The target is RelE, the toxin of the bacterial RelEB toxin-antitoxin system.

Target sequence: MNWLFIESTIFMRMRRSYLNDGEFNELQNLLLMYPLTGDVIQGTGGLRKLRFKRGTSGKRGGLRVIYCHRHCAETIYLLAIYRKGEMSDLSPVQKQQIKRFMEAWLDEQT

Starting binder sequence: EVLGKAYFPNGDYLEITNIVKEDGEYYLLANYIRYGEPKEDAIPVKIKLSEQEAKFIKILLGID

Predicted complex (target, then binder):
């Protein structure tokens, strides 16, 4: 059974504030077509940051999506979403959860 | 409680409720929802995971 996307608990909860279902579908379609479009985050073993902007329905600025693509399984892990310049939207617990994922991901890539 | 979601190419999705280890194997516990159908019709599923899939997904879902 091959799912294409898995949302973290962080991503699932945060996107309620940023994306409606149609906008989320657009993000998914973009990543299906261009899974490597986000910039590689240096030192993470391939985590990526995508700058995503949908014709805004009242939101200002773009969104940032933290994700990675597992090439051998063709699965995209959606880790976090936040407003441009607002990394502080994540709690310390959420930042630690992302750090743990990054460490596990980096270990697997070696 | 839904801990995360997984999406398939056809628009079907899972609402993930847990990961369990049974007889040395990891399993994803979820409710399966078909695209365009109400959540009341969701089907409980148990999906075997590789050790590495379980490692990543447990972290994604905040499970120890």
């Amino acid at each position: 059974m091959n799912w294409l996307f898995i949302e973290s608990t962080i991503f699932m909860r945060m996107r309620r504030s940023y994306l409606n279902d149609g906008e989320f579908n657009e993000l998914q379609n973009l990543l299906l077509m261009y899974p490597l479009t986000g910039d590689v985050i240096q030192g993470t073993g391939g985590l990526r940051k995508l700058r995503f902007k949908r014709g805004t329905s009242g939101k200002r600025g773009g969104l940032r999506v933290i994700y990675c693509h597992r090439h051998c399984a063709e699965t995209i892990y959606l880790l976090a979403i936040y407003r441009k310049g607002e990394m502080s939207d994540l709690s310390p617990v959420q930042k630690q959860q992302i750090k743990r994922f990054m460490e596990a991901w980096l270990d697997e890539q070696t | 409680e839904v801990l995360g979601k997984a999406y398939f190419p056809n628009g079907d999705y899972l609402e993930i409720t847990n990961i369990v280890k049974e007889d040395g194997e990891y399993y994803l516990l979820a409710n399966y929802i078909r695209y365009g159908e109400p959540k009341e019709d969701a089907i409980p599923v148990k999906i075997k995971l590789s050790e590495q899939e379980a490692k990543f997904i447990k972290i994604l879902l905040g499970i120890d």

All structures and effects on binding described here are computed, and are best read as plausible estimates rather than measurements.

The first trial changes the binder's helix with F56→M, which, according to the prediction, makes it worse at holding the target. The phenylalanine lies against target F101, A104, W105 and E108, whereas methionine reaches only F101 and W105. A flexible chain probably covers this largely nonpolar patch less well than a broad ring. The starting binder remains the parent sequence, the best so far, on which the next change is made.

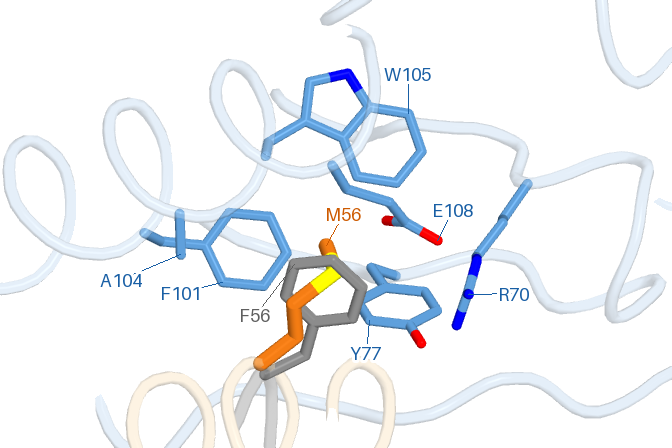
F56→M with target R70, Y77, F101, A104, W105 and E108; in the close-ups, old side chains are gray, new ones orange and target residues blue. In every panel, a dashed line is a polar contact in that particular model; the text counts only contacts that most of the models share.

Where E53→A is made in the same helix, predicted affinity slips, and the change is dropped. The glutamate only grazes target W3 and the alanine only grazes target Y77, so local contacts explain little. Farther away, binder V2, L3 and K5 lose contacts with target T9 and M12.

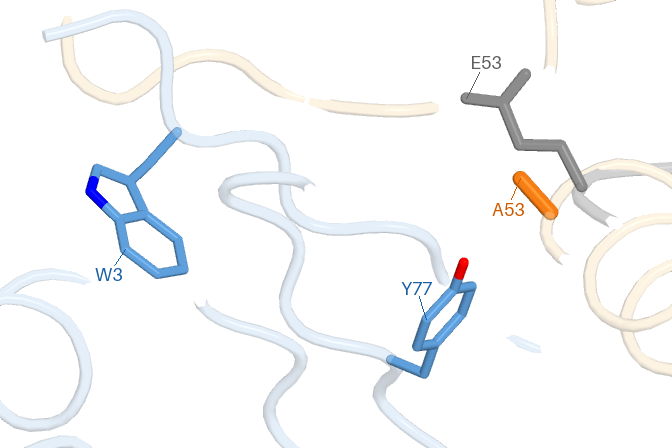
E53→A with target W3 and Y77.

Per the model, K5→E + F8→H, both in the binder's first strand, probably impairs recognition of the target. E5 replaces a like-charge approach to target R15 with salt bridges to R15 and R16, but sits near the target's acidic E7. H8 retains only M1 of the target's M1, N2 and W3, which phenylalanine covers. Neither change can be blamed separately, and both are discarded.

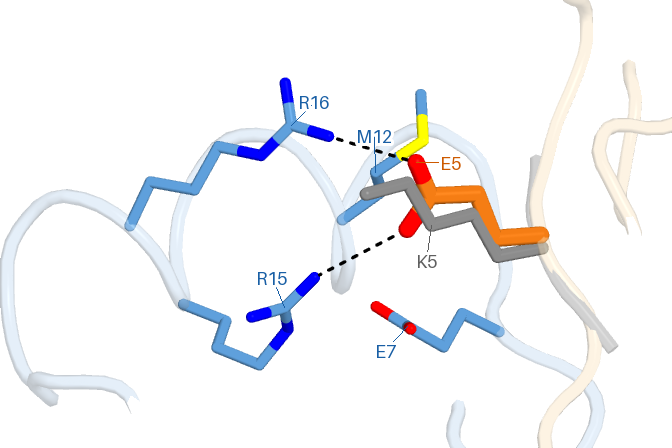
K5→E with target E7, M12, R15 and R16.

According to the prediction, F8→Y alone makes the binder better at holding the target. The ring leaves target M1 and W3 and rests on N2 and L4. Beside it, binder A6 gains target L4 and I6, and binder P9 gains target L32. The added hydroxyl makes no evident hydrogen bond, so the benefit may lie in how the strand settles. Y8 enters the parent sequence.

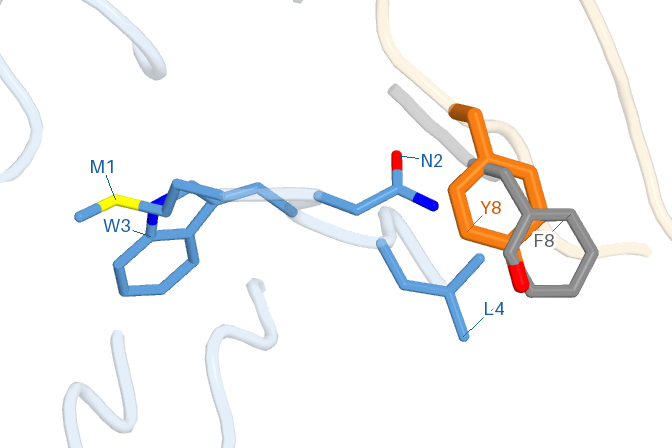
F8→Y with target M1, N2, W3 and L4.

Where P9→A + F56→Y is made, predicted affinity is roughly preserved. In the loop after the strand, alanine keeps the proline's contact with target L32 but loses W3. Y56 keeps the phenylalanine's packing and adds a hydrogen bond to target E108. The effects may be small or may cancel, and the parent sequence stays as it is.

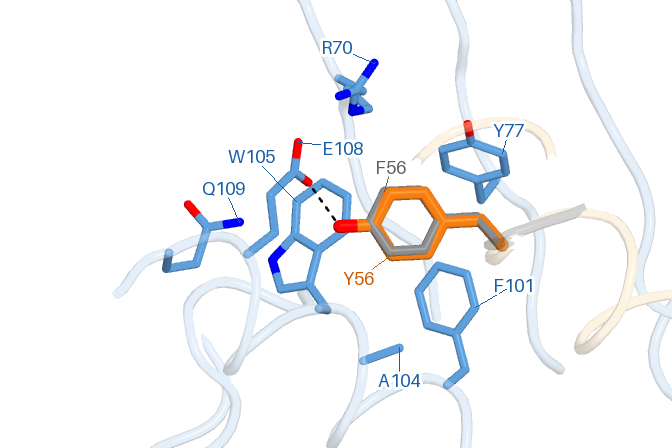
F56→Y with target R70, Y77, F101, A104, W105, E108 and Q109.

Per the model, Y7→M probably impairs recognition of the target. Methionine maintains the strand's backbone hydrogen bond with target F5 and its contact with F24, but exchanges target E7 for Q28. The aromatic ring, with its polar tip, seems better suited to this mixed polar and nonpolar surface, and Y7 is retained.

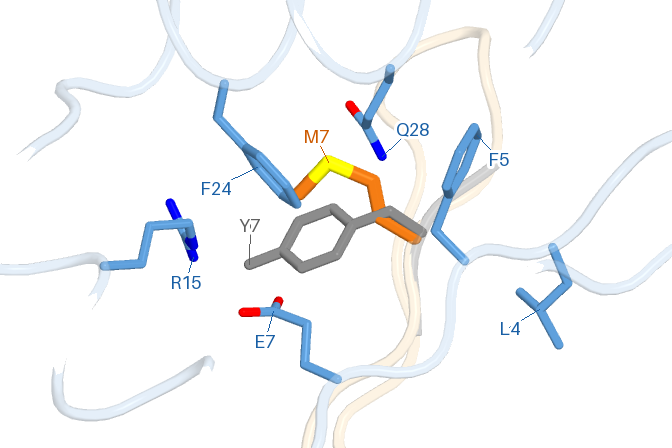
Y7→M with target L4, F5, E7, R15, F24 and Q28.

According to the prediction, E53→D makes the binder better at holding the target. In the parent sequence the glutamate simply rests on target A73. The shorter aspartate lies against target R70, forms a salt bridge with it and hydrogen bonds to Y77, while binder I57 also reaches Y77. A better placed carboxylate plausibly explains the gain, and D53 is carried forward.

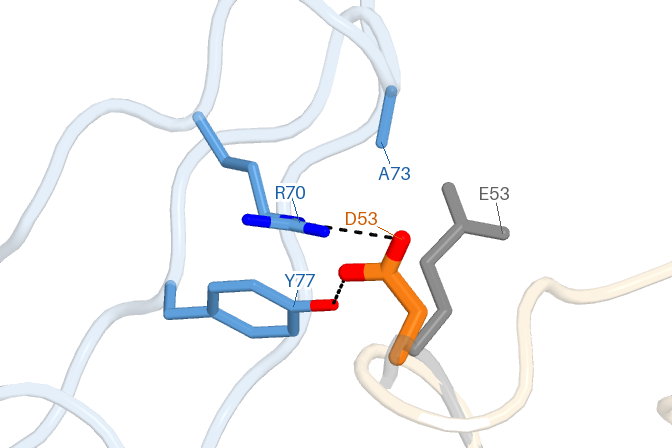
E53→D with target R70, A73 and Y77.

Where P38→D is made in a binder loop, predicted affinity is about the same. Neither residue touches the target consistently, which fits the outcome, although binder I59 loses a backbone hydrogen bond to target Q97. The change is not adopted.

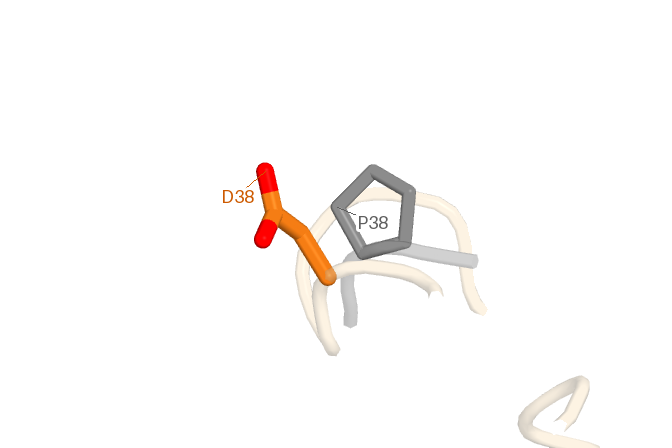
P38→D, with no target residue near enough to be drawn.

Per the model, Q52→K + D53→E probably enhances recognition of the target. Lysine lies against target E108, as glutamine does, and brings a complementary charge, though no salt bridge appears. E53 still touches target R70 but gives up the aspartate's salt bridge and its hydrogen bond to target Y77. The pair becomes part of the parent sequence. Because it restores E53, this design differs from the earlier F8→Y design only by K52, which points to lysine as beneficial. Which acid works better beside K52 remains untested.

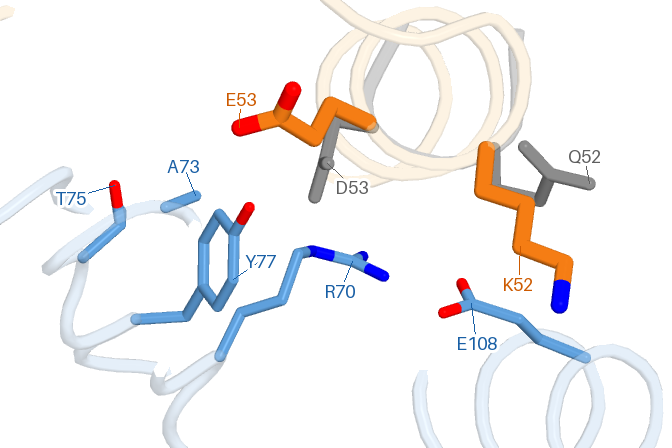
Q52→K + D53→E with target R70, A73, T75, Y77 and E108.

According to the prediction, Y7→P makes the binder much worse at holding the target. Proline still touches target E7 and F24 and gains a backbone hydrogen bond to Q28, but the bonds to target F5 and R15 disappear. Binder K5 also loses its backbone pairing with target E7. Proline has no amide hydrogen to donate and probably disrupts the pairing of the two strands, so it is rejected.

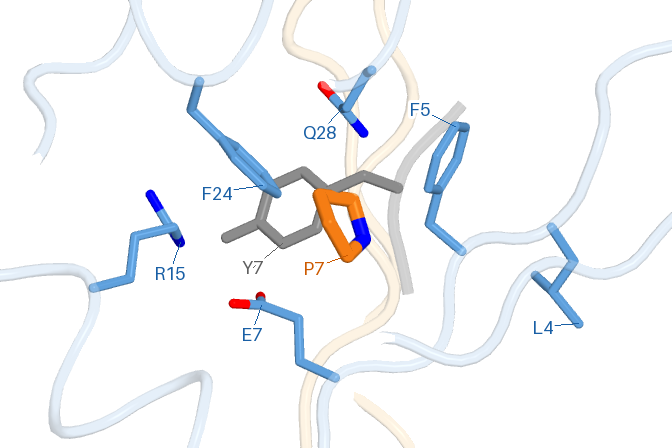
Y7→P with target L4, F5, E7, R15, F24 and Q28.

Where F56→Y is made on its own, predicted affinity falls sharply. The ring keeps target Y77 and W105 but moves from C68 and A104 to R70, F101 and E108. Binder K52 gains a salt bridge to target E108 while approaching the like-charged R70. The hydroxyl may unsettle the helix in this setting, although the contacts give no clear cause. Its earlier tolerance, alongside A9 and Q52, does not carry over, and F56 stays.

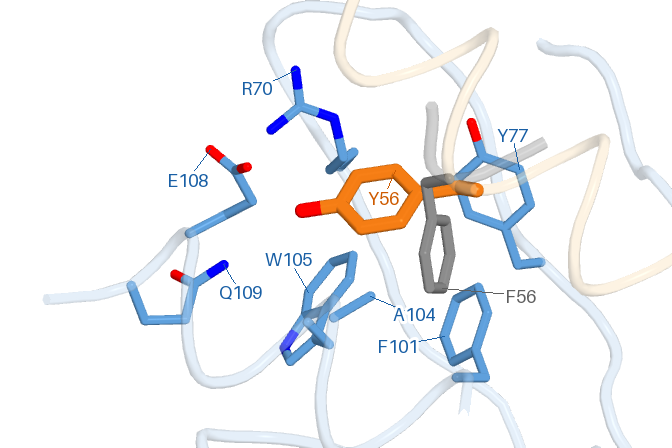
F56→Y with target R70, Y77, F101, A104, W105, E108 and Q109.

Per the model, K55→Q in the helix probably impairs recognition of the target. Neither side chain makes a lasting contact, and binder E53 even gains a salt bridge to target R70, so the contacts do not explain the loss. Lysine does pair with target D107 in the starting complex, and a looser attraction may persist. K55 is kept.

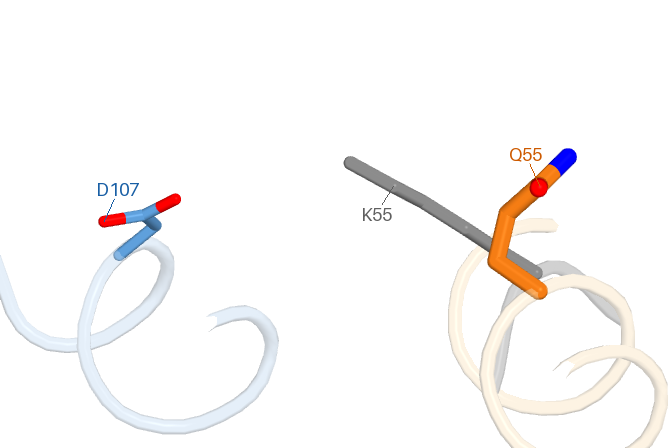
K55→Q with target D107.

According to the prediction, E53→Q makes the binder much worse at holding the target, and it is discarded. Glutamine is similar in size but uncharged; it leaves target R70 and only brushes W3, A73 and Y77. Binder A6 and Y8 also move from target L4 to W3. Taken with the alanine and aspartate trials, this suggests that position 53 benefits from a negative charge, even without a steady salt bridge.

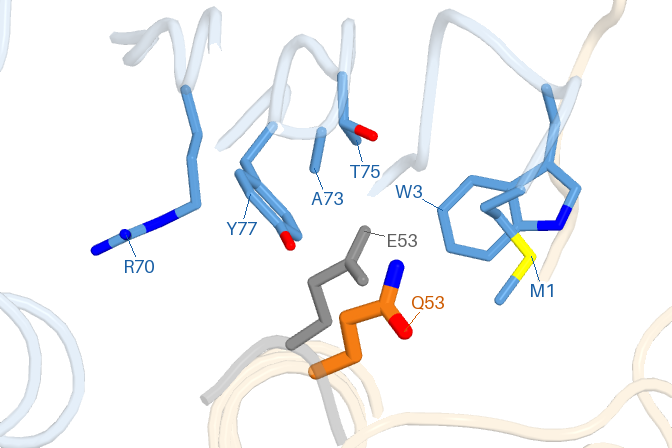
E53→Q with target M1, W3, R70, A73, T75 and Y77.

Where I59→F is made in the helix, predicted affinity drops steeply. Isoleucine fits against target R100, F101 and A104, whereas phenylalanine touches I98 and F101. Binder E53 loses target R70, and binder F56 loses target A104. The larger ring probably forces a poorer seating of the helix, and I59 stays.

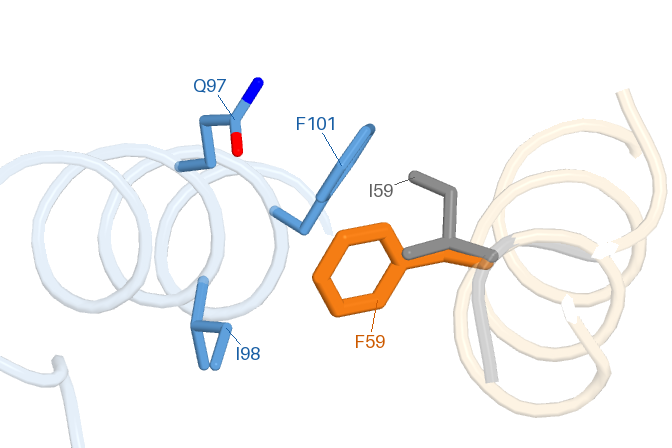
I59→F with target Q97, I98 and F101, the old binder laid onto the new pose.

Per the model, K52→Y probably impairs recognition of the target severely. Tyrosine stays against target E108 and adds a hydrogen bond to D107, but binder F56 loses target C68. The new bond apparently cannot make up for removing a positive charge beside two acidic residues, and the change is dropped.

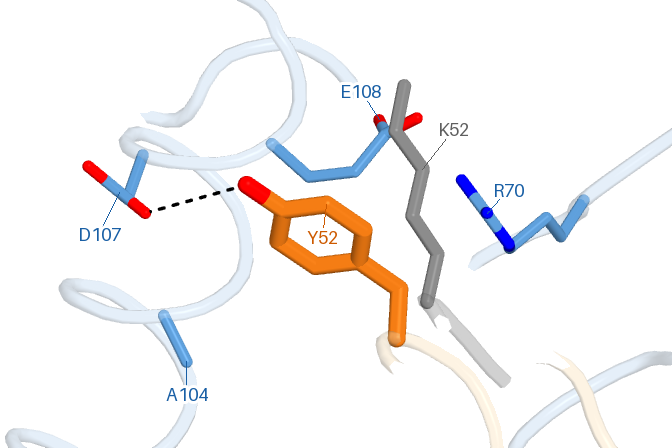
K52→Y with target R70, A104, D107 and E108.

According to the prediction, I57→M makes the binder worse at holding the target. This helix residue leaves target I6 and Y77 for W3, and the binder's pose shifts, with binder Y7 losing its hydrogen bond to target R15. The branched isoleucine probably locates the helix more firmly than a flexible methionine, and it is retained.

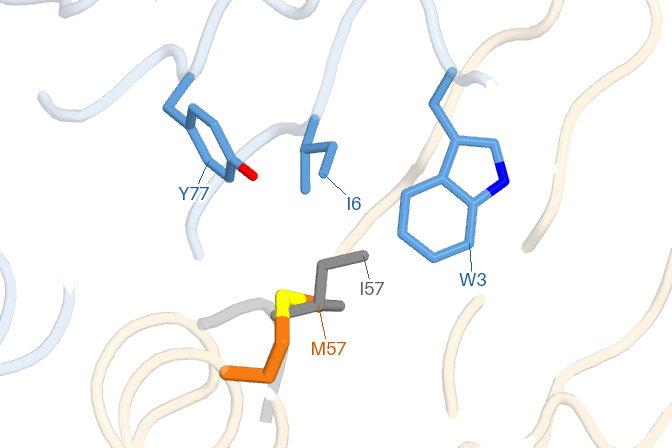
I57→M with target W3, I6 and Y77.

Where A6→Y is made in the first strand, predicted affinity falls steeply. Alanine sits against target L4 and I6, but with tyrosine the model cannot place the binder reliably. There is probably too little room for a ring here, though no trustworthy new contacts confirm this. A6 stays.

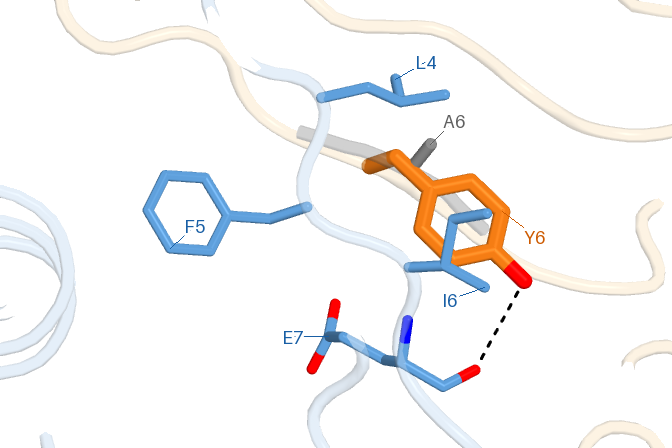
A6→Y with target L4, F5, I6 and E7.

Per the model, I59→L + L60→R probably impairs recognition of the target severely, and the binder's position becomes uncertain. In the parent sequence, I59 meets target R100, F101 and A104, while L60 nestles among target S8, Y77, L79 and F101 and bonds through its backbone to T9. Burying arginine in that largely nonpolar site would be costly, but the two changes are not tested separately. Both are rejected.

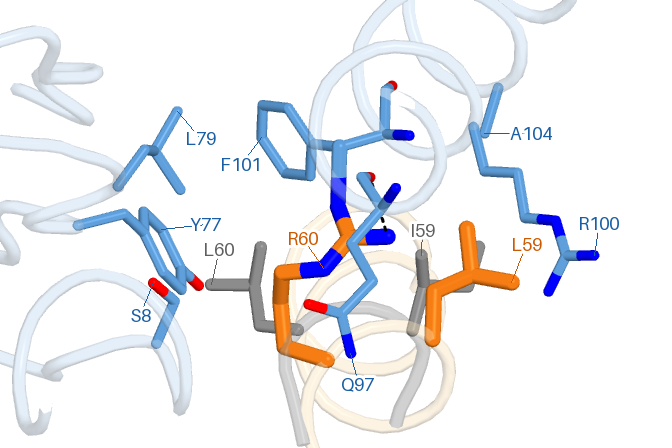
I59→L + L60→R with target S8, Y77, L79, Q97, R100, F101 and A104.

The best design overall is the parent sequence established in the ninth trial, which differs from the start by F8→Y + Q52→K. It is predicted to bind far better than the starting binder, and its interface is modelled with confidence.

Final binder sequence: EVLGKAYYPNGDYLEITNIVKEDGEYYLLANYIRYGEPKEDAIPVKIKLSEKEAKFIKILLGID

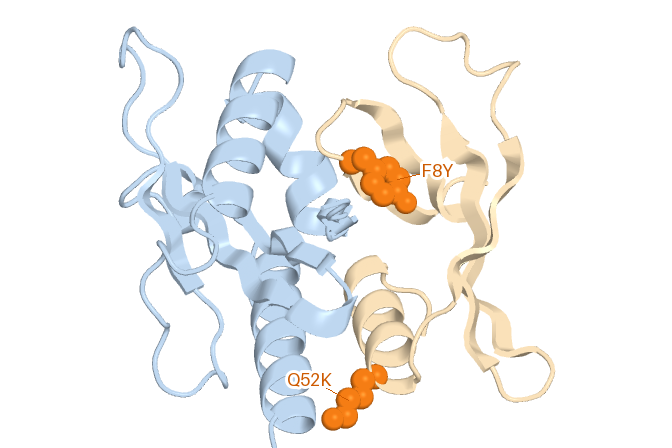
The whole final complex, with the target pale blue, the binder pale orange and the side chains that differ from the start as orange spheres.

The predictions favor a binder that grips RelE with both a strand and a helix. The strand pairs through the backbones of binder K5 and Y7 with target E7 and F5. It does best with a small residue at position 6 against target L4 and I6, tyrosine at 7 reaching target F24 and R15, and tyrosine at 8 over target L4.

On the helix, the predictions favor closely fitted nonpolar side chains: phenylalanine at 56 against target C68, Y77, A104 and W105, isoleucine at 57 and 59, and leucine at 60 beside target L79 and F101. Around these they favor complementary charges, with lysine at 52 near target E108, an acid at 53 near target R70 and, for less clear reasons, lysine at 55.

The changes to avoid, on these predictions, are proline within the paired strand, large rings at 6 or 59, methionine at 7, 56 or 57, and removal of the helix charges at 52, 53 or 55. Tyrosine at 56 is risky, as is arginine at 60, although the latter is tried only in combination. An added hydrogen bond or salt bridge does not by itself ensure better predicted binding.